Student: How does a small helical binder grip a surface that mixes greasy helical side chains with polar groups and exposed backbone? Burying the first is favorable, while burying the others costs them their water. The target is cytoplasmic arginine--tRNA ligase from Pseudocrenilabrinae.

Target sequence: MLNINQRLQEVFGEAIRASCPELDNPPLSIAPSQQGKFGDYQCNSAMSMSQMLKAKGIKMNPREIAEKIITNLPDNELVQKTEVAGPFINIYLQKTFVSKQLSNLLINGVQPPPLPSKKK

Starting minibinder: SNSSASQRILASIADGLEQYLEGVDRELAEEVRRAREAIRRSRTLSAALEILAEVLEVLRRELDRETREKLGEIIEEVPKNQ

Predicted complex (target, then binder):
Amino acid sequence: MLNINQRLQEVFGEAIRASCPELDNPPLSIAPSQQGKFGDYQCNSAMSMSQMLKAKGIKMNPREIAEKIITNLPDNELVQKTEVAGPFINIYLQKTFVSKQLSNLLINGVQPPPLPSKKK
Amino acid sequence: SNSSASQRILASIADGLEQYLEGVDRELAEEVRRAREAIRRSRTLSAALEILAEVLEVLRRELDRETREKLGEIIEEVPKNQ
Repeated sequence: MLNINQRLQEVFGEAIRASCPELDNPPLSIAPSQQGKFGDYQCNSAMSMSQMLKAKGIKMNPREIAEKIITNLPDNELVQKTEVAGPFINIYLQKTFVSKQLSNLLINGVQPPPLPSKKK
Repeated sequence: SNSSASQRILASIADGLEQYLEGVDRELAEEVRRAREAIRRSRTLSAALEILAEVLEVLRRELDRETREKLGEIIEEVPKNQ
């Protein structure tokens, strides 16, 4: 209903493509965190991206890739902050934004529009 | 670092809705109570969000707009108390 995972995929997918344009279909791996100390969601795409880049003769370790992804995150209201933990990105949602979306769902039943893309 | 904190916020939202609804519609209050308990047992924020969103759709269909707006105020206030 709120499509939080899909919105995160849109935001991180843009950042992932911008970070490693050498990759044709970079993996988009975002899942709810299994423990609260790892944020609300976790992105683990950097590990697979590192392996794909190595296959193309480009050496970039997963932590370096994770840092590039964060640098290229487009403007958005959903993510409060991120934290690189080895090859993983821990994602913390903006809770007031989430509660506002829940309020709007109750009152209007309308899902918000897609997050705007970062311009070049 | 605090999926449990996020789930506590969602459970607190459900609790506030339940308390308000006990004076409006006890059957809907009971549906919210069941959702609050399921939220507390859920393992991820995503699961808790789905549970809450589902009960909010029931409330949207069953309640008039004035009541929904009052419940919306409750929803938006809870995270501000963090």

Tutor: It has to match shape and replace that water with hydrogen bonds. All structures and binding effects here are computed, not measured. Each mutant is built on the working design, the best so far, and compared with it.

Student: What does I13K/A53G do? Binder I13 grazes target L102, and A53 rests on target M1.

Tutor: Predicted affinity is essentially unchanged, so the starting design stays. K13 hydrogen-bonds to target S99, but G53 only brushes target L105, and binder N2 and P79 lose contacts. Gains and losses may cancel.

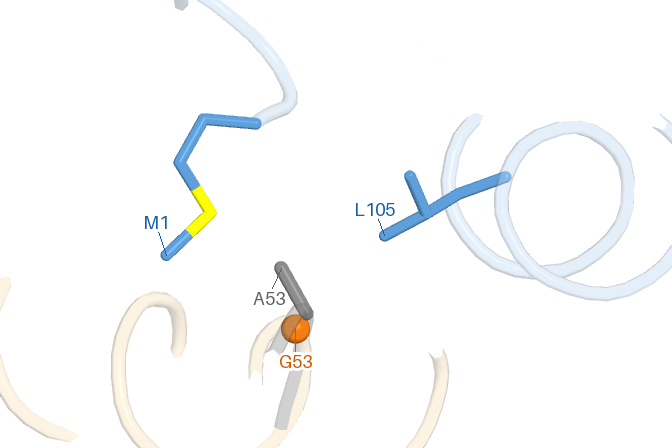
A53G beside target M1 and L105, with the old side chain gray, the new one orange and target residues blue. Dashes in these pictures mark polar contacts in a single prediction; only those that persist from model to model count as bonds in the text.

Student: And N2R/R68F? Binder N2 pairs backbone to backbone with target G36, while R68 lies on target L106 and I107 and hydrogen-bonds to their backbone.

Tutor: Predicted affinity decreases sharply, and no reliable pose emerges. Phenylalanine cannot donate arginine's hydrogen bonds, a plausible cause, though N2R may contribute.

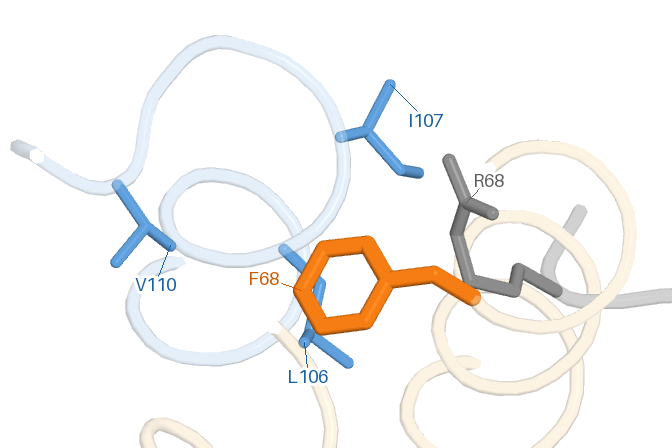
R68F with target L106, I107 and V110.

Student: What about S3T/T44D? Binder S3 skims target G36, and T44 sits against target P32.

Tutor: It comes out ahead in the prediction and becomes the working design. T3 and D44 touch the same partners as before, so the contacts explain neither the gain nor which mutation supplies it.

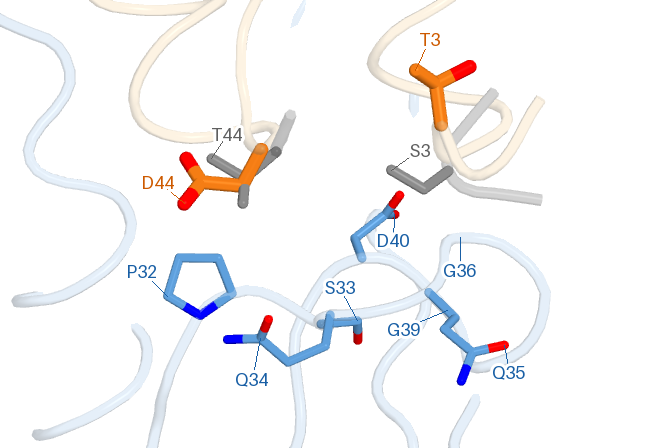
T44D and S3T near target P32, G36 and D40.

Student: Then D44L/L52I, where binder D44 meets target P32 and L52 meets target L102?

Tutor: This falls far behind in the prediction, without a trustworthy pose. Leucine removes a loop charge just before the binder's third helix, and isoleucine branches close to that helix's backbone. Either might disturb the fit.

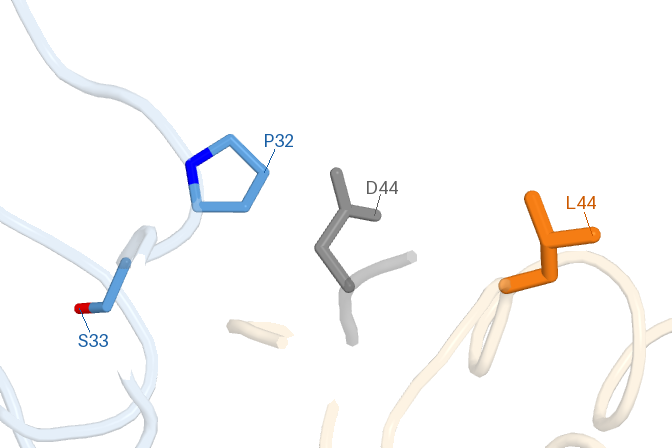
D44L laid onto the earlier design's pose, near target P32 and S33.

Student: How does S46E/R60H fare? Binder S46 hardly reaches target P32 and Y41, and R60 leans on target L106 and G109.

Tutor: Predicted affinity increases, and both mutations are carried forward. E46 now packs against target P32 and Y41. H60 hydrogen-bonds to the backbone of target L106, I107 and G109, while binder R68 gives up its bond to L106. Binder L56 and E57 also gain packing on target L105 and V110, respectively. Glutamate's reach and histidine's fit to the exposed backbone at the helix end could both help.

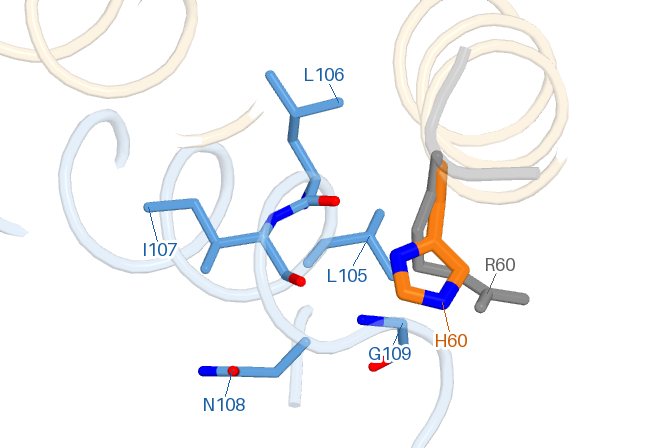
R60H against the target stretch from L105 to G109.

Student: What of I9L/R65I? Binder I9 contacts target K95, and R65 hydrogen-bonds to target N108.

Tutor: The prediction is about level, and neither is kept. L9 still lies on K95, while I65 loses the hydrogen bond and just grazes target I107. That bond may be worth little, or the mutations may offset each other.

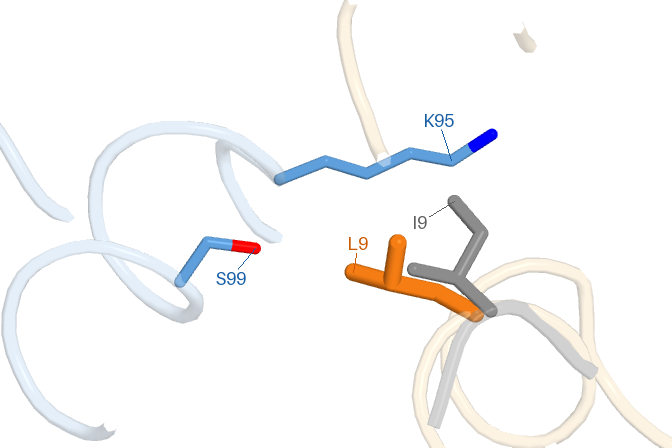
I9L beside target K95 and S99.

Student: And D44Q/L59G? Binder D44 rests on target P32, and L59 on target L106.

Tutor: Predicted affinity decreases. Both new residues barely reach those partners. Despite some new contacts elsewhere, binder L56 leaves target L105 and R68 loses its bond to target I107. Glycine removes packing and tends to loosen helices, but losing the aspartate could matter too.

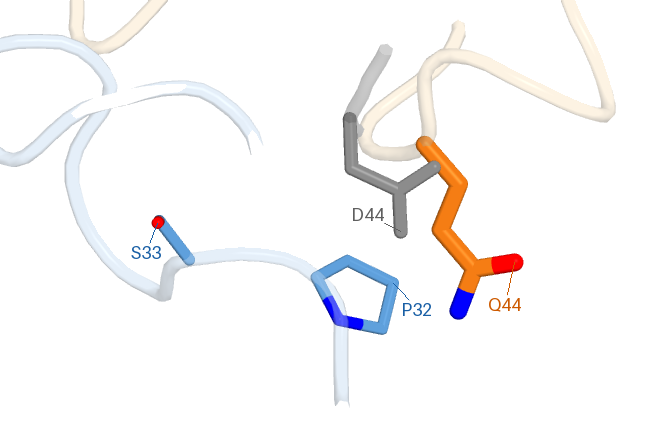
D44Q near target P32 and S33.

Student: What happens with D44L/L56F? Besides D44 on target P32, this changes binder L56, which spans target L102, L105 and L106.

Tutor: There is a large decrease in predicted affinity. L44 has no stable contact, F56 misses L105, and binder I75 comes off target L102. The ring may fit poorly among the leucines, although D44L appears in both this and an earlier steep loss and is equally suspect.

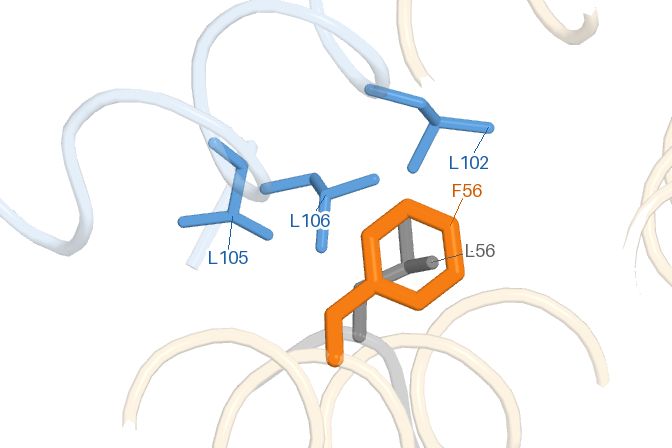
L56F among target L102, L105 and L106.

Student: How about A5P/I9L? Binder A5 brushes target K95, and I9 packs against it.

Tutor: This pair comes out ahead in the prediction and joins the working design. P5 settles on target G39 and Y92, L9 reaches target V98 as well as K95, and binder S4 and S6 add contacts with target D40. Proline suits a helix's first turn and may steady this segment. Since I9L brought no gain alongside R65I, A5P looks important, but it is never tested alone.

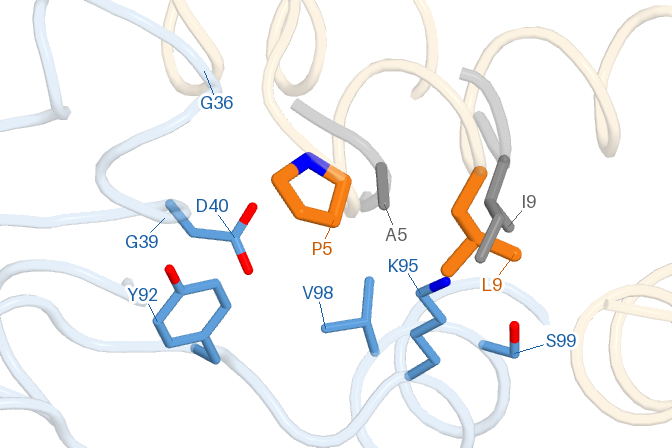
A5P and I9L with target G39, D40, Y92, K95 and V98.

Student: And E73Q/Q82M? Binder E73 has no lasting target contact, and Q82 only skims target K95.

Tutor: Predicted affinity holds steady, so the working design stands. Neither new residue engages the target consistently, as might be expected at peripheral positions.

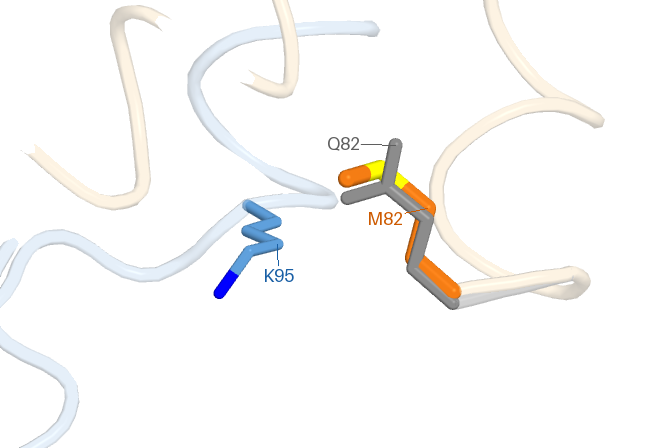
Q82M near target K95.

Student: What about S4P/R65Q? Binder S4 hydrogen-bonds to target D40, and R65 to target N108.

Tutor: They make little difference to the prediction and are left out. P4 moves to target Q34 and Q35, and Q65 finds no steady partner. Binder L56 and R68 lose their packing on target L106, and R68 its bond to target I107. The contacts do not explain why so much loss is tolerated.

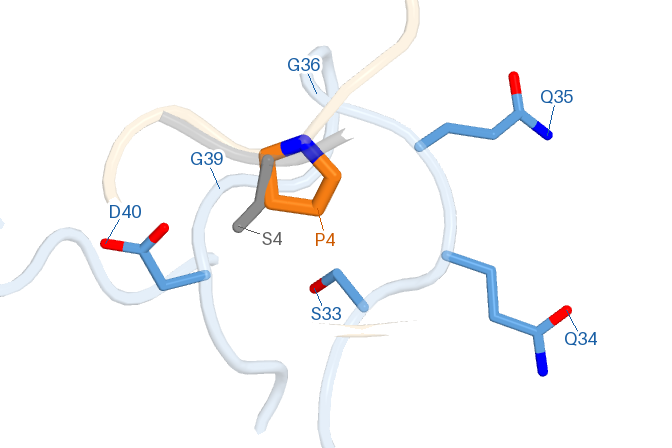
S4P near target Q34, Q35 and D40.

Student: Then R68K/L71E? Both binder residues lie on target L106, and R68 also bonds to the backbone of target I107.

Tutor: The mutant comes out far behind in the prediction, with no dependable pose. Glutamate would put a charge against a greasy leucine, and lysine keeps arginine's charge without its broad, flat hydrogen-bonding group. Either could be costly.

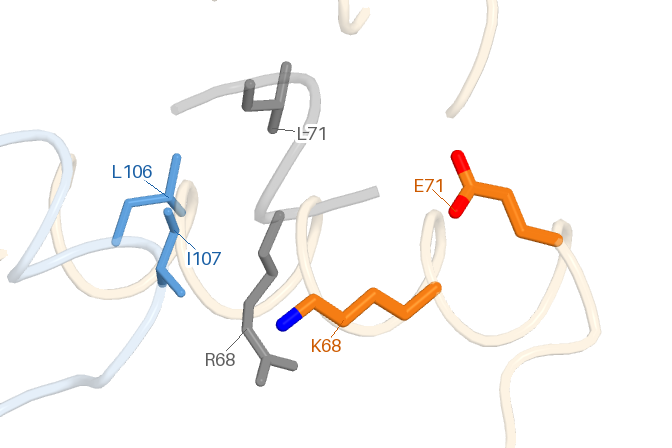
R68K and L71E laid onto the earlier design's pose, beside target L106 and I107.

Student: What does N2T/L59Y do? Binder N2 has its backbone bond to target G36, and L59 touches target L106.

Tutor: Predicted affinity decreases steeply, and the pose is too uncertain to read. Tyrosine may crowd the packing around L106, or threonine may change the backbone shape that meets G36.

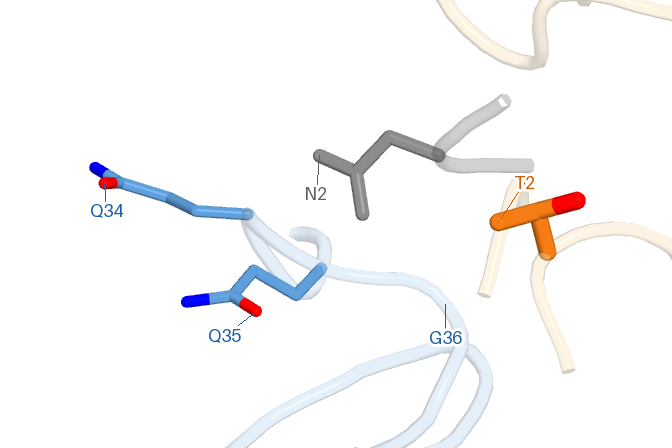
N2T laid onto the earlier design's pose, near target Q34, Q35 and G36.

Student: And K70E/P79A? Binder K70 makes no steady contact, while P79 lies across target K95, T96 and S99.

Tutor: The two designs are roughly tied in the prediction, so nothing is adopted. E70 stays clear of the target, A79 only brushes K95 and S99, and binder E76 loses its bond to target S103. These edge contacts seem to contribute little.

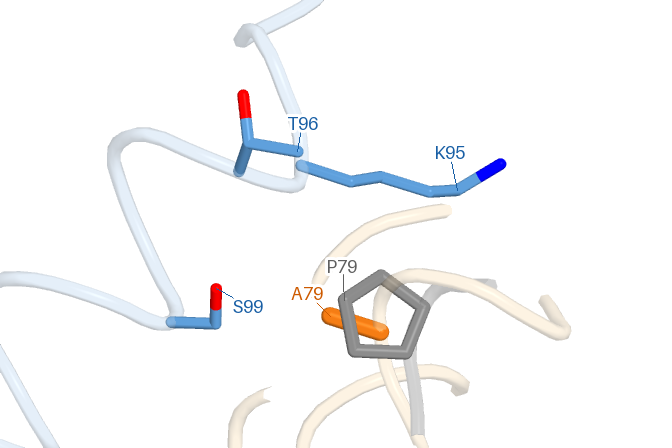
P79A beside target K95, T96 and S99.

Student: How does S6E/E76I compare? Binder S6 hydrogen-bonds to target D40, and E76 packs on target K100 and S103, bonding to the latter.

Tutor: It comes out behind in the prediction. E6 brings a negative charge close to D40, and binder N2 and S4 lose their bonds to target G36 and D40. I76 packs on target S99, K100 and S103 without a hydrogen bond. Repulsion is the likelier cause, since the S103 bond was just lost at no evident cost, but the mutations are not separated.

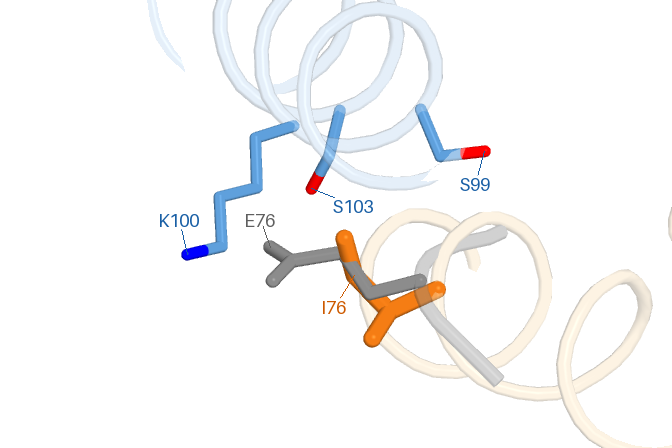
E76I against target S99, K100 and S103.

Student: What of E57K/R65L? Binder E57 rests on target V110, and R65 bonds to target N108.

Tutor: Predicted affinity scarcely moves, and the working design stays. K57 still rests on V110, suggesting that the side chain's carbon stem matters more than its charge. L65 merely grazes target I107, so the N108 bond again looks dispensable.

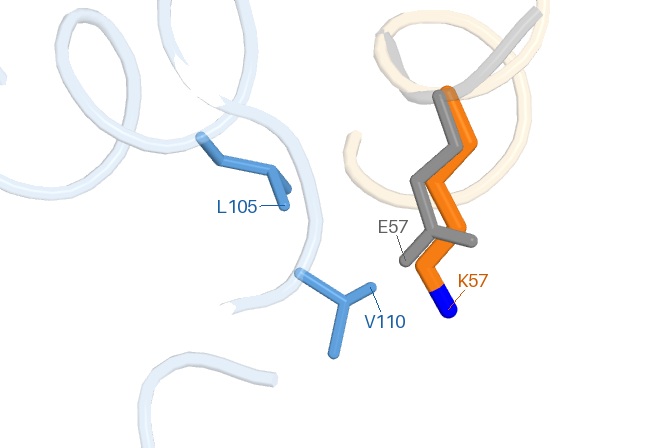
E57K near target L105 and V110.

Student: And E46R/R68Y? Binder E46 hydrogen-bonds to target N5 and Y41 and packs on P32 and Y41. R68 holds target L106 and the I107 backbone.

Tutor: A large decrease in predicted affinity follows. R46 keeps only P32, Y68 packs on target L106 and V110 without the backbone bond, and binder L56 loses its hold on the target leucines. The polar links go in both regions, so either mutation may be responsible.

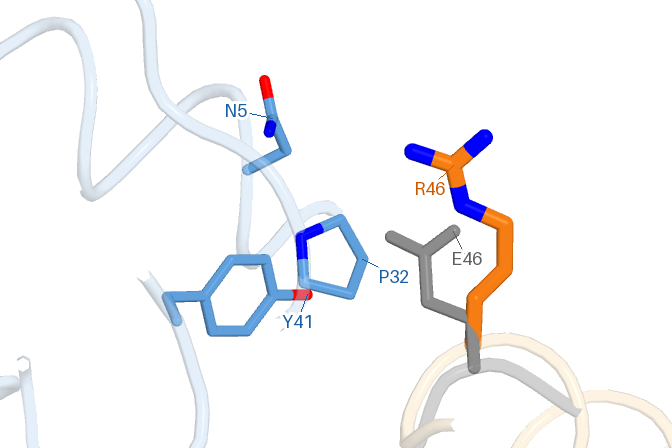
E46R with target N5, P32 and Y41.

Student: What about L52M/R68W? Binder L52 contacts target L102, and R68 has the same grip on target L106 and I107.

Tutor: The prediction puts it far behind. M52 and W68 still touch L102 and L106, but the I107 bond is gone and the binder shifts. Binder L10 gains target V98 and L102, while L45 leaves target D40 and Y41, and E46 leaves target P32. The bulky ring may force that shift, though methionine could share the blame.

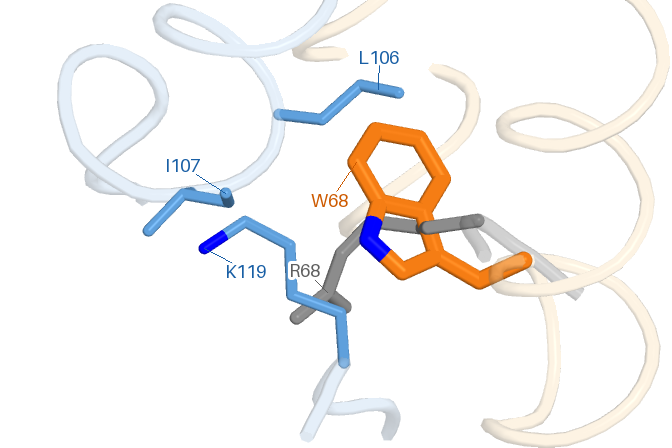
R68W near target L106, I107 and K119.

Student: And L49V/L56M? Binder L49 hardly touches target I4 and Y41, and L56 covers target L102, L105 and L106.

Tutor: Predicted affinity is about the same, so neither is retained. V49 packs on target L2, M56 keeps L105 and L106, and binder I75 loses L106. Flexible methionine seems an adequate substitute for leucine here.

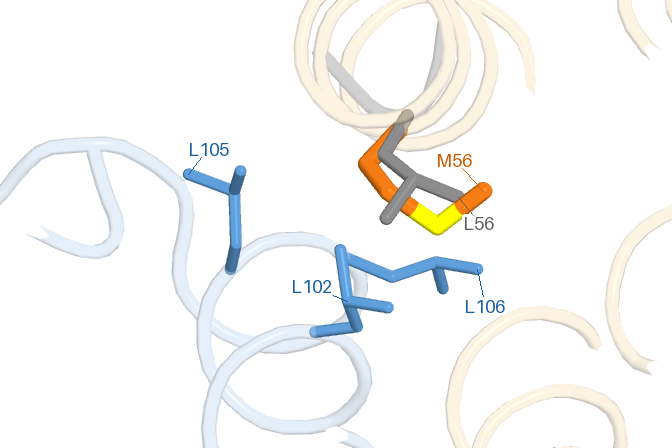
L56M among target L102, L105 and L106.

Student: Which design is best overall?

Tutor: The one carrying S3T/A5P/I9L/T44D/S46E/R60H. It comes out far ahead of the start in the prediction, with a confidently modelled interface.

Final sequence: SNTSPSQRLLASIADGLEQYLEGVDRELAEEVRRAREAIRRSRDLEAALEILAEVLEVLHRELDRETREKLGEIIEEVPKNQ

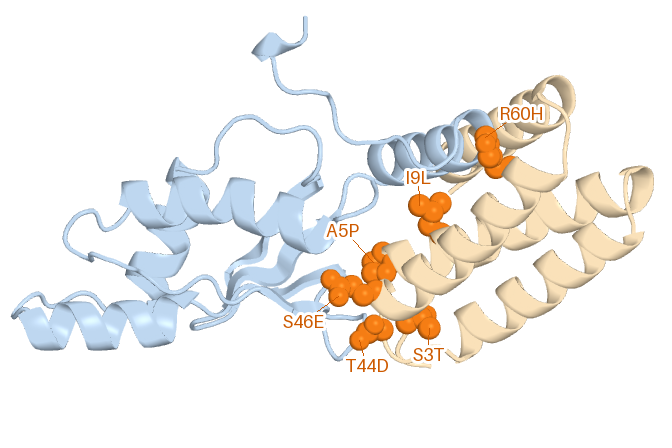
The whole final complex, with the target pale blue, the binder pale orange and side chains that differ from the start as orange spheres.

Student: So what does this target want from a binder?

Tutor: The predictions favor aliphatic side chains against target L102, L105 and L106, supplied by binder L52, L56, L59, L71 and I75. They favor hydrogen-bond donors for the backbone where that target helix ends, namely binder H60 and R68. Every mutant replacing R68 falls far behind, although each has another mutation and the I107 bond itself is once lost without penalty.

On the target's other patch, they favor binder P5 on G39 and Y92, L9 on K95 and V98, a small polar residue such as S6 facing D40, and acidic D44 and E46 around P32 and Y41. Binder positions 57, 65, 70, 73, 79 and 82 appear tolerant.

Because the mutations come in pairs, the warnings are inferences. The predictions disfavor a negative charge beside target D40, replacing binder D44 or reversing the charge at 46, and putting aromatic bulk, glycine or glutamate in place of the binder leucines around target L106.